The starting design is an antibody Fv modelled against a cysteine peptidase family C39 domain-containing protein from Traorella. Its light chain lies against a helical surface, and its heavy chain meets the adjoining loop.

Target sequence: MNCGIEVLKRLNELIDTDLTKVICRCEKKLGEKGLCMSDLFEELNLVLPCQAVSSLHLIKKTPYIAFIGFDHHGHYVLVEDVQKKVRVYDPAKGFLKMTKFHFYMIWSKKAIVFML

Starting Fv: VH: DVQLQESGPSLVKPSQTLSLTCSVTGDSITRGYWSWIRKFPGNRLEYMGYVNGKGNTYYNPSLKSRISITRDTSKNQYYLDLNSVTTEDTATYYCANLRRNYWGQGTLVTVSA VL: DIVLTQSPATLSVTPGNSVSLSCRASQSVESALHWYQQKSHESPRLLIKYASDRVSGIPSRFRGRGRGTRFRLSINSVETEDFGMYFCQQTLELPLTFGGGTKLEIK

A model of the two together, with the target as the first chain:
């Protein structure tokens, strides 16, 4: 299981843009440590206008892709909705709800947002 | 829970237009890809086309000029019109949203004089 | 159009034995190949997405593999509920296309 690929598959279910070719191209770009964010961003940006951001105030819409965790143990998640709580798809753990504070504490300040 | 349901006539005469309705409950047709697929006698499946949440369409070239897929977002329904049918259009017709794994139960349409 | 050729057309098996179904594509579909089961008078049931991803709720005895032009669906220890039609479907290029199917029947 690769968390970047699984996040793309979930995103493909939620948006209108067809991401099937992005998924296939990203599978070819997997390294020993998985899918690096620059490859993920580049492949997504070919079909869907997106922006890499490092601050929460730049995030205006859901869904968006976030990298959580620190050091060598981080992985991709999909933030699907933000209301009182943050609704997250984590490929390793499934669907989670957490407080905004909890999400902020685990977020590694790397996200890809979509200009839809 | 999301449900797709086909409705329309079960018998159509050659040269007429086959018209079907897909009624969608539990999800909005204003997003995603809403398709028609048919299964011929002998178990051959054919992808016919889609209408998406923005109203754009795709039609299988094998059906070009005969097929029209439209929608009514206020009723949350989308439609298939297949013109100038022949007995070779006899099939079970399904509405579907493949990326979300939604399928209707299918409706058999027989084209016969 | 991308042609998907399934073999065998019919596969007779005694429950408890294992089987493997083949799907070949006329050109590479990468990993964009899905497997469906369809029983009489039912709509297709998605089993496997993206060549190898089992759909939630599908028993672990179903396993998909392959990439490019060659794909297989394995069923370990076939159960009586598994009999029916199996179709592969590519989702890489429009028009989407289906294989001709493999009928899995009791021996």
């Amino acid at each position: 299981m690769n968390c970047g690929i699984e996040v793309l598959k979930r995103l493909n279910e939620l948006i209108d843009t067809d991401l099937t070719k992005v998924i296939c191209r990203c599978e070819k770009k997997l390294g020993e440590k998985g899918l690096c964010m620059s490859d993920l961003f580049e492949e997504l940006n070919l079909v869907l206008p997106c922006q890499a951001v490092s601050s929460l105030h730049l995030i205006k819409k859901t869904p968006y892709i976030a990298f959580i965790g620190f050091d060598h143990h981080g992985h991709y998640v999909l933030v699907e909705d933000v209301q009182k709580k943050v609704r997250v798809y984590d490929p390793a753990k499934g669907f989670l709800k957490m407080t905004k504070f909890h999400f902020y504490m685990i977020w590694s300040k790397k996200a890809i947002v979509f200009m839809l | 829970d999301v449900q797709l349901q086909e409705s329309g006539p079960s018998l159509v005469k050659p040269s007429q237009t086959l018209s079907l309705t897909c009624s969608v409950t539990g999800d909005s047709i204003t997003r995603g890809y809403w398709s028609w697929i048919r299964k011929f006698p002998g178990n051959r499946l054919e992808y016919m086309g889609y209408v998406n949440g923005k109203g754009n369409t795709y039609y299988n070239p094998s059906l070009k000029s005969r097929i029209s897929i439209t929608r009514d977002t206020s009723k949350n329904q989308y439609y298939l019109d297949l013109n100038s049918v022949t007995t070779e259009d006899t099939a079970t017709y399904y509405c579907a949203n493949l990326r979300r794994n939604y399928w209707g139960q299918g409706t058999l349409v027989t084209v016969s004089a | 159009d991308i042609v998907l050729t399934q073999s065998p057309a019919t596969l007779s098996v005694t429950p408890g034995n294992s089987v493997s179904l083949s799907c070949r594509a006329s050109q590479s579909v990468e990993s964009a190949l899905h497997w469906y089961q369809q029983k009489s008078h039912e709509s297709p049931r998605l089993l496997i997405k993206y060549a190898s991803d089992r759909v939630s709720g599908i028993p672990s005895r179903f396993r998909g593999r392959g990439r490019g032009t060659r794909f297989r669906l394995s069923i370990n220890s076939v159960e009586t509920e598994d009999f029916g039609m199996y179709f592969c479907q590519q989702t890489l290029e429009l028009p989407l296309t289906f294989g001709g199917g493999t009928k899995l029947e009791i021996k």

All structures and binding outcomes described here come from computation rather than experiment. Residues are numbered sequentially along each chain, not by an antibody scheme, and those marked heavy or light belong to the binder.

At the outset, heavy Arg31, Gly32, Tyr33, Arg99 and Arg100 hydrogen-bond to the target stretch from Asn12 to Thr17, largely to its backbone. Light Tyr50 and Leu92 rest on the helices, while light Glu30, Lys49, Asp53, Arg67 and Glu93 form salt bridges with target Lys28, Glu13, Lys9, Glu27 and Lys21, respectively. Each design is built on and compared with the baseline, the best design up to that point.

Light p.Tyr50Glu seems to hurt predicted binding severely. In CDR-L2, the tyrosine lies against target Lys9 and Ile23 and hydrogen-bonds to Asn12. With glutamate, the Fv cannot be placed reliably, which suggests that a negative charge near Lys9 is no substitute for the ring's broad packing surface.

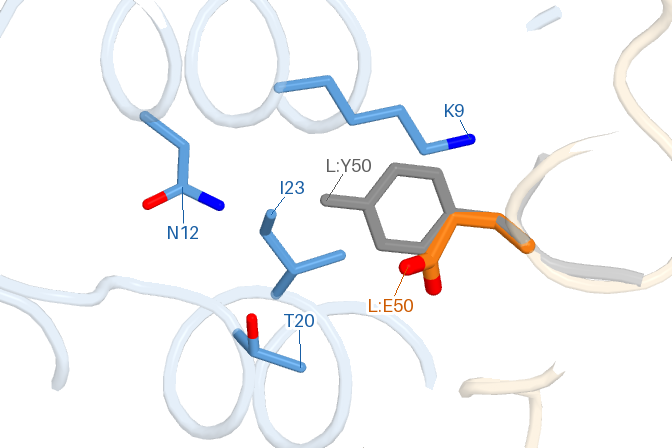
Light p.Tyr50Glu is overlaid on the baseline pose near target Lys9, Asn12 and Ile23, with the old side chain gray, the new one orange and target residues blue. Throughout, dashed lines are the polar contacts of just the one model drawn; some don't hold up in repeat predictions, and the text doesn't count them.

Binding with light p.Asp53Leu is predicted to worsen sharply. This CDR-L2 aspartate pairs with target Lys9 but also sits near the like-charged Glu6. Leucine can be neither attracted nor repelled by those charges, and the design has no dependable pose, so the polar link to Lys9 probably outweighs the repulsion.

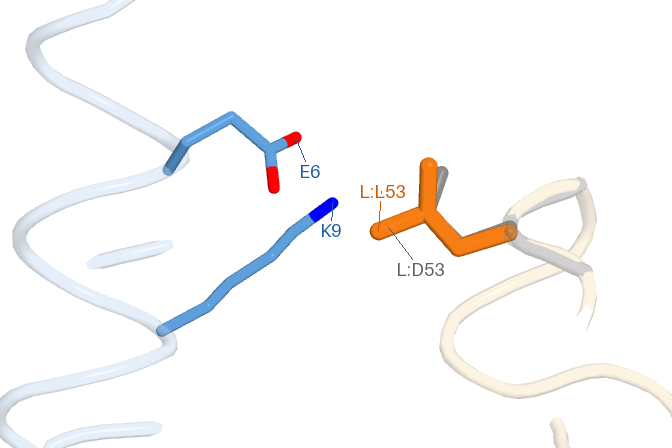
Light p.Asp53Leu is overlaid on the baseline pose beside target Glu6 and Lys9.

Light p.Leu92Ile is modelled as roughly affinity-preserving. Isoleucine leans on target Lys21 from CDR-L3 as leucine does, although neighboring light Glu93 loses its salbridge to that lysine. A similar aliphatic shape appears acceptable but brings no advantage, and the baseline keeps leucine.

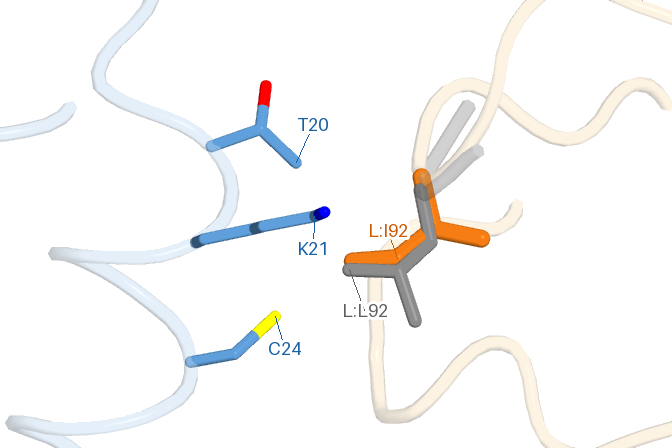
Light p.Leu92Ile is shown with target Thr20, Lys21 and Cys24.

The pair heavy p.Arg99Asp/light p.Leu92Met seems to damage predicted binding badly. The CDR-H3 arginine hydrogen-bonds to the target backbone at Asn12, Asp16 and Thr17 and to the Asn12 side chain, and rests against Asp18; the leucine contacts target Lys21. No trustworthy pose emerges for the variant. Placing a carboxylate beside an acidic loop is a plausible cause, but the methionine's share cannot be separated.

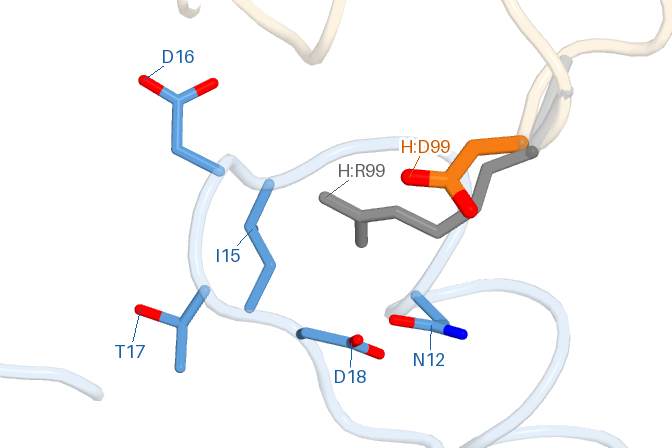
Heavy p.Arg99Asp is overlaid on the baseline pose near target Asn12, Asp16, Thr17 and Asp18.

Binding with light p.Leu92His is expected to fall steeply. The placement is too uncertain to show what replaces leucine's contact with target Lys21. Since isoleucine is tolerated, the hydrocarbon portion of that lysine may suit an aliphatic partner better than a polar ring.

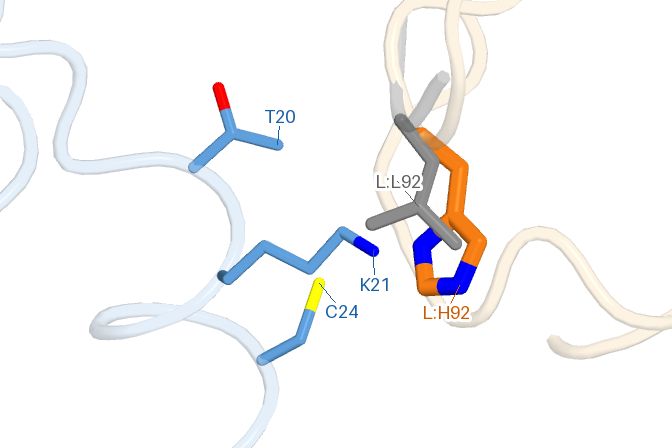
Light p.Leu92His is shown with target Thr20, Lys21 and Cys24.

Heavy p.Arg100Gly is computed to be strongly affinity-lowering. This CDR-H3 arginine donates a hydrogen bond to the backbone of target Glu13, and without it the Fv finds no convincing position. Glycine has no side chain to make that bond and may also loosen the loop that carries heavy Arg99.

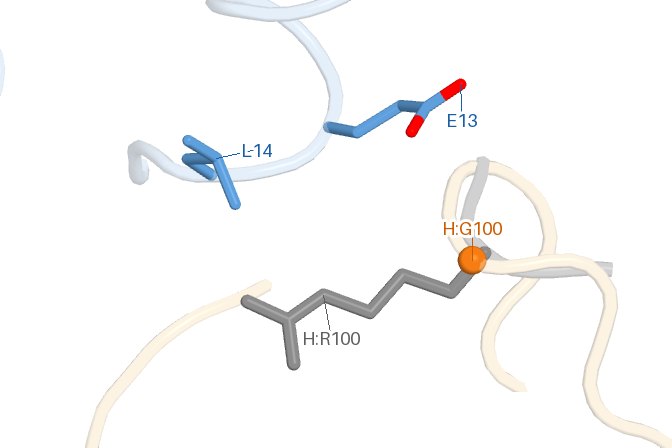
Heavy p.Arg100Gly is shown with target Glu13 and Leu14.

Light p.Leu94Lys seems to help predicted binding. Neither residue at this CDR-L3 position makes lasting contact with the target. Elsewhere, heavy Arg99 settles against target Asn12 and heavy Arg100 against target Glu13, but the contacts do not explain how the mutation brings this about. The design becomes the baseline.

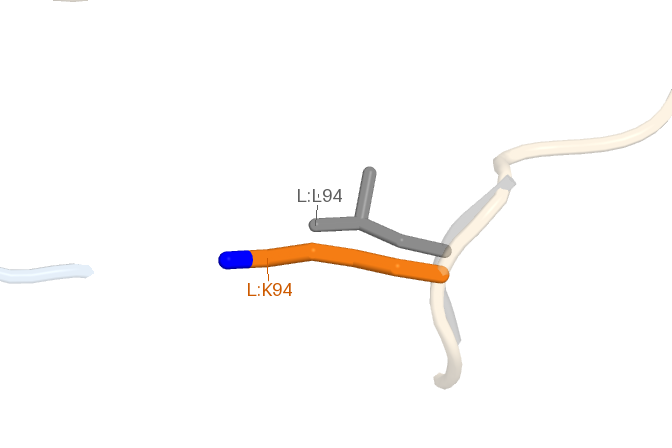
Light p.Leu94Lys is shown, with no target residue near enough to draw.

Binding with light p.Tyr50Lys is predicted to deteriorate greatly. The ring that contacts target Lys9 and Ile23 goes, along with the hydrogen bond to Asn12, and no reliable pose remains. Lysine could be repelled by target Lys9, but glutamate also fares badly here, so loss of the tyrosine itself is the simpler explanation.

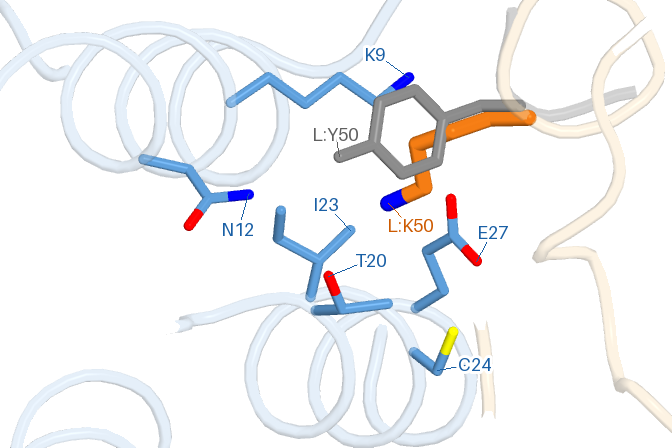
Light p.Tyr50Lys is overlaid on the baseline pose near target Lys9, Asn12, Ile23 and Glu27.

The variant heavy p.Thr30His/light p.Thr91Ser is modelled as affinity-enhancing. Before and after, heavy position 30 in CDR-H1 only grazes target Asp16, and light position 91 in CDR-L3 only grazes target Thr20. The changes lie elsewhere: heavy Arg31 gains packing with target Asp16, heavy Tyr33 with target Thr17, and the heavy Gly53 backbone now hydrogen-bonds to Asp16. Heavy Arg99 gives up its bond to the Asp16 backbone. A better fit around the target loop may account for the gain, though neither mutation can be credited alone. Both enter the baseline.

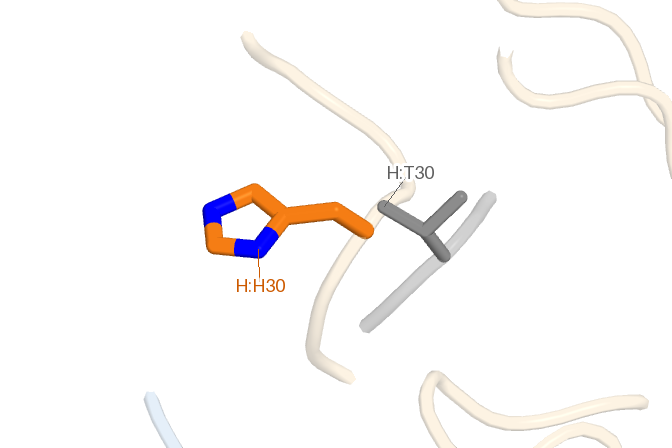
Heavy p.Thr30His is shown, with no target residue near enough to draw.

Light p.Asp53Thr seems to hurt predicted binding. Threonine avoids the like-charge encounter with target Glu6 but reduces the Lys9 salt bridge to a hydrogen bond. The newly acquired contacts of heavy Tyr33 and Gly53 also disappear, while heavy Arg99 regains the target Asp16 backbone. The penalty is milder than with leucine, consistent with a neutral polar group partly standing in for the charge.

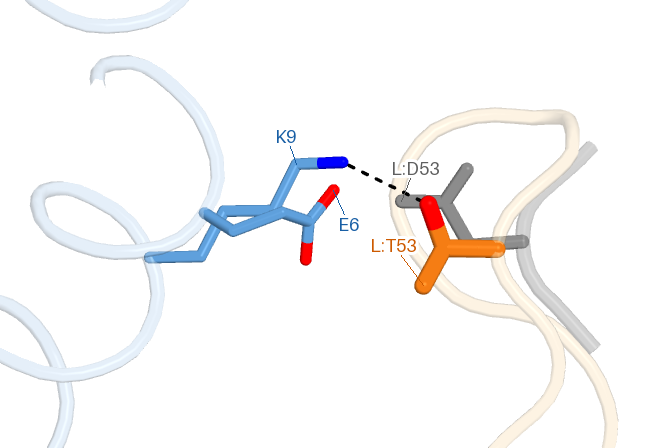
Light p.Asp53Thr is shown with target Glu6 and Lys9.

Binding with heavy p.Gly32Ile/light p.Ser91Thr is predicted to hold about level. The CDR-H1 isoleucine keeps glycine's backbone hydrogen bond to target Asp16 and adds packing against Glu13, Leu14 and Ile15. The restored light threonine, like serine, scarcely reaches target Thr20. Heavy Arg99 gains bonds to the target backbone at Ile15 and Asp16, but heavy Arg31 and Gly53 lose their contacts with Asp16, and heavy Tyr33 leaves target Thr17. Gains and losses may cancel, and neither mutation is kept.

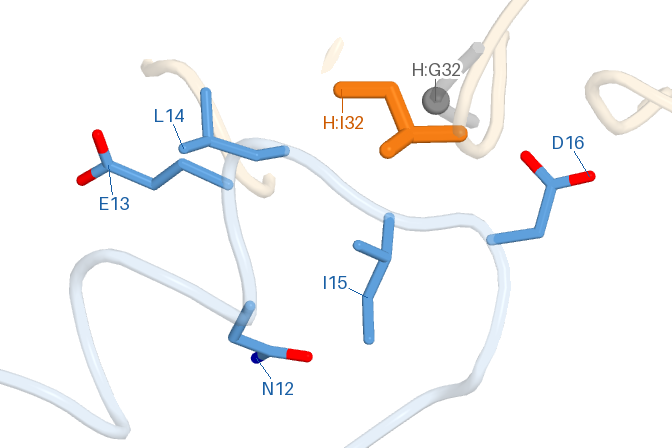
Heavy p.Gly32Ile is shown with target Glu13, Leu14, Ile15 and Asp16.

Heavy p.Arg100Tyr is computed to lower affinity by a wide margin. In the baseline, the arginine hydrogen-bonds to the backbone of target Glu13 and Leu14 and lies along Glu13, whereas tyrosine has no persistent contact. Heavy Arg31 and Arg99 pick up bonds to the target backbone, but packing is lost from heavy Arg31 and Tyr33. Together with the glycine result, this suggests that the site needs arginine's reach and hydrogen-bond donors rather than mere bulk.

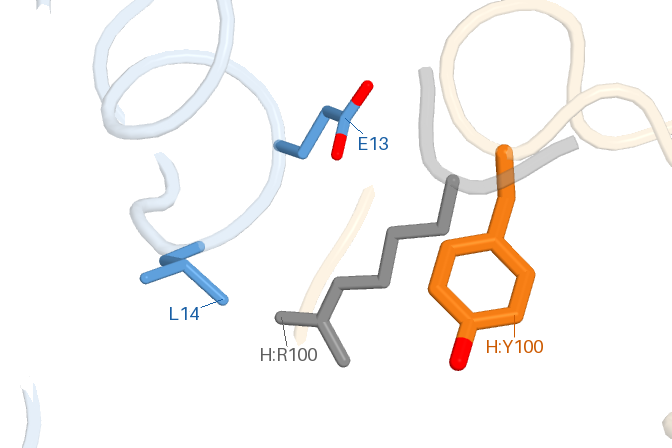
Heavy p.Arg100Tyr is shown with target Glu13 and Leu14.

Heavy p.Tyr33Thr seems to benefit predicted binding. The CDR-H1 tyrosine hydrogen-bonds to the target Asp16 backbone and covers Asp16 and Thr17, while threonine merely brushes Asp16. In CDR-H2, however, heavy Asn52 now packs against Asp16 and the heavy Lys54 backbone hydrogen-bonds to it. Heavy Arg99 also gains the target Ile15 backbone, although heavy Arg31 no longer rests on Asp16. The smaller side chain plausibly lets CDR-H2 close around the aspartate, and the mutation joins the baseline.

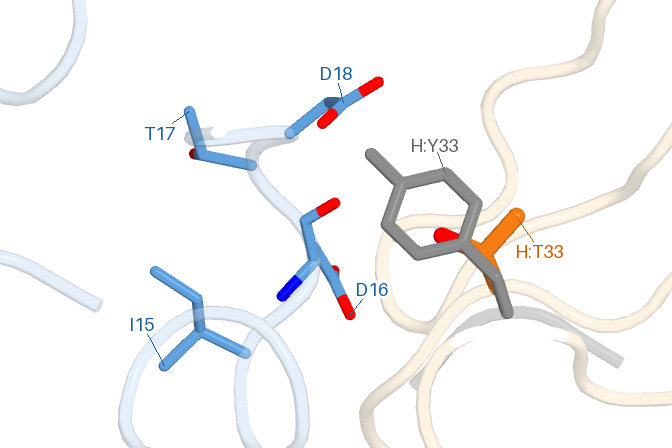
Heavy p.Tyr33Thr is shown with target Ile15, Asp16, Thr17 and Asp18.

Binding with heavy p.Arg99His is expected to stay about the same. Histidine still packs against target Asn12 and bonds to its backbone, but lacks arginine's bond to the Asn12 side chain and its contacts from Ile15 to Asp18. Also lost are the heavy Lys54 bond to target Asp16, heavy Arg100 packing against target Leu14, and the light Lys49 salt bridge to target Glu13. The contacts do not explain why so much loss costs so little. The baseline retains arginine.

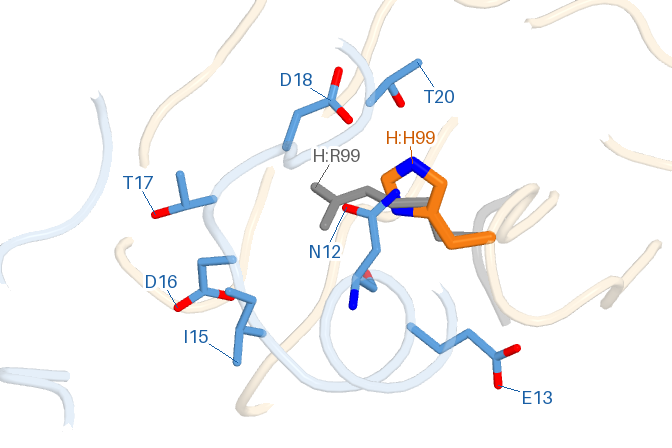
Heavy p.Arg99His is shown with target Asn12, Ile15, Asp16, Thr17 and Asp18.

Heavy p.Gly32Tyr is modelled as broadly affinity-preserving. The backbone hydrogen bond to target Asp16 persists, and the new ring meets Leu14. Heavy Arg100 loses both its packing and its hydrogen bond with that leucine, and heavy Arg31 loses a bond to the target Thr62 backbone. The ring appears to trade contacts rather than add to them, and it is not carried forward.

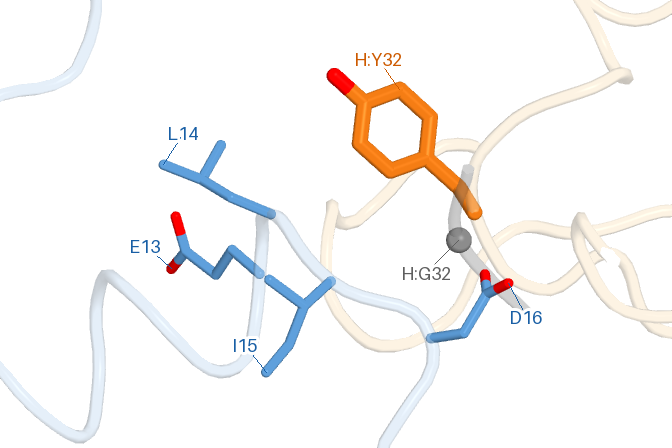
Heavy p.Gly32Tyr is shown with target Glu13, Leu14, Ile15 and Asp16.

The best design overall carries heavy p.Thr30His/p.Tyr33Thr and light p.Thr91Ser/p.Leu94Lys. It is predicted to bind far better than the starting Fv, and its interface is modelled with confidence.

Final Fv: VH: DVQLQESGPSLVKPSQTLSLTCSVTGDSIHRGTWSWIRKFPGNRLEYMGYVNGKGNTYYNPSLKSRISITRDTSKNQYYLDLNSVTTEDTATYYCANLRRNYWGQGTLVTVSA VL: DIVLTQSPATLSVTPGNSVSLSCRASQSVESALHWYQQKSHESPRLLIKYASDRVSGIPSRFRGRGRGTRFRLSINSVETEDFGMYFCQQSLEKPLTFGGGTKLEIK

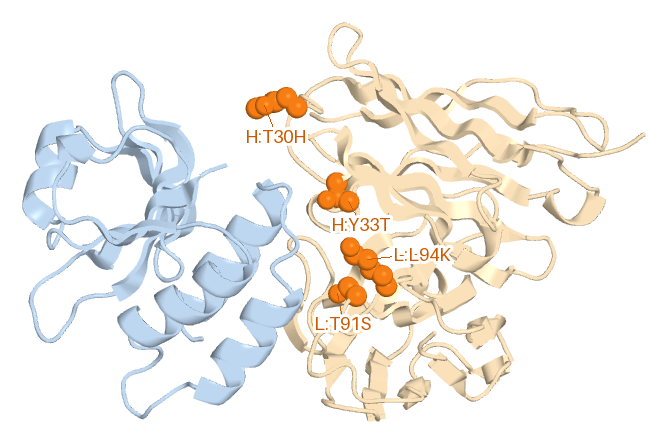
The final complex is shown with the target pale blue, the binder pale orange and the side chains that differ from the start as orange spheres.

Against this target, the predictions favor hydrogen-bond donors along the target backbone from Asn12 to Thr17. Heavy position 100 does best with arginine, while heavy 99 accepts arginine or histidine, both of which engage target Asn12. Target Asp16 is held by the backbone of heavy Gly32, Gly53 and Lys54, an arrangement favored by threonine over tyrosine at heavy 33. On the helices, the predictions favor tyrosine at light 50, aspartate at light 53 and leucine or isoleucine at light 92, amid complementary charges.

The changes to avoid are charged replacements for light Tyr50, neutral ones for light Asp53, histidine at light 92, glycine or tyrosine at heavy 100 and, less certainly, aspartate at heavy 99. Added bulk at heavy 32 shows no clear benefit. The predicted gains come from side chains that hardly touch the target themselves, apparently by letting the heavy chain sit more closely around the Asp16 loop.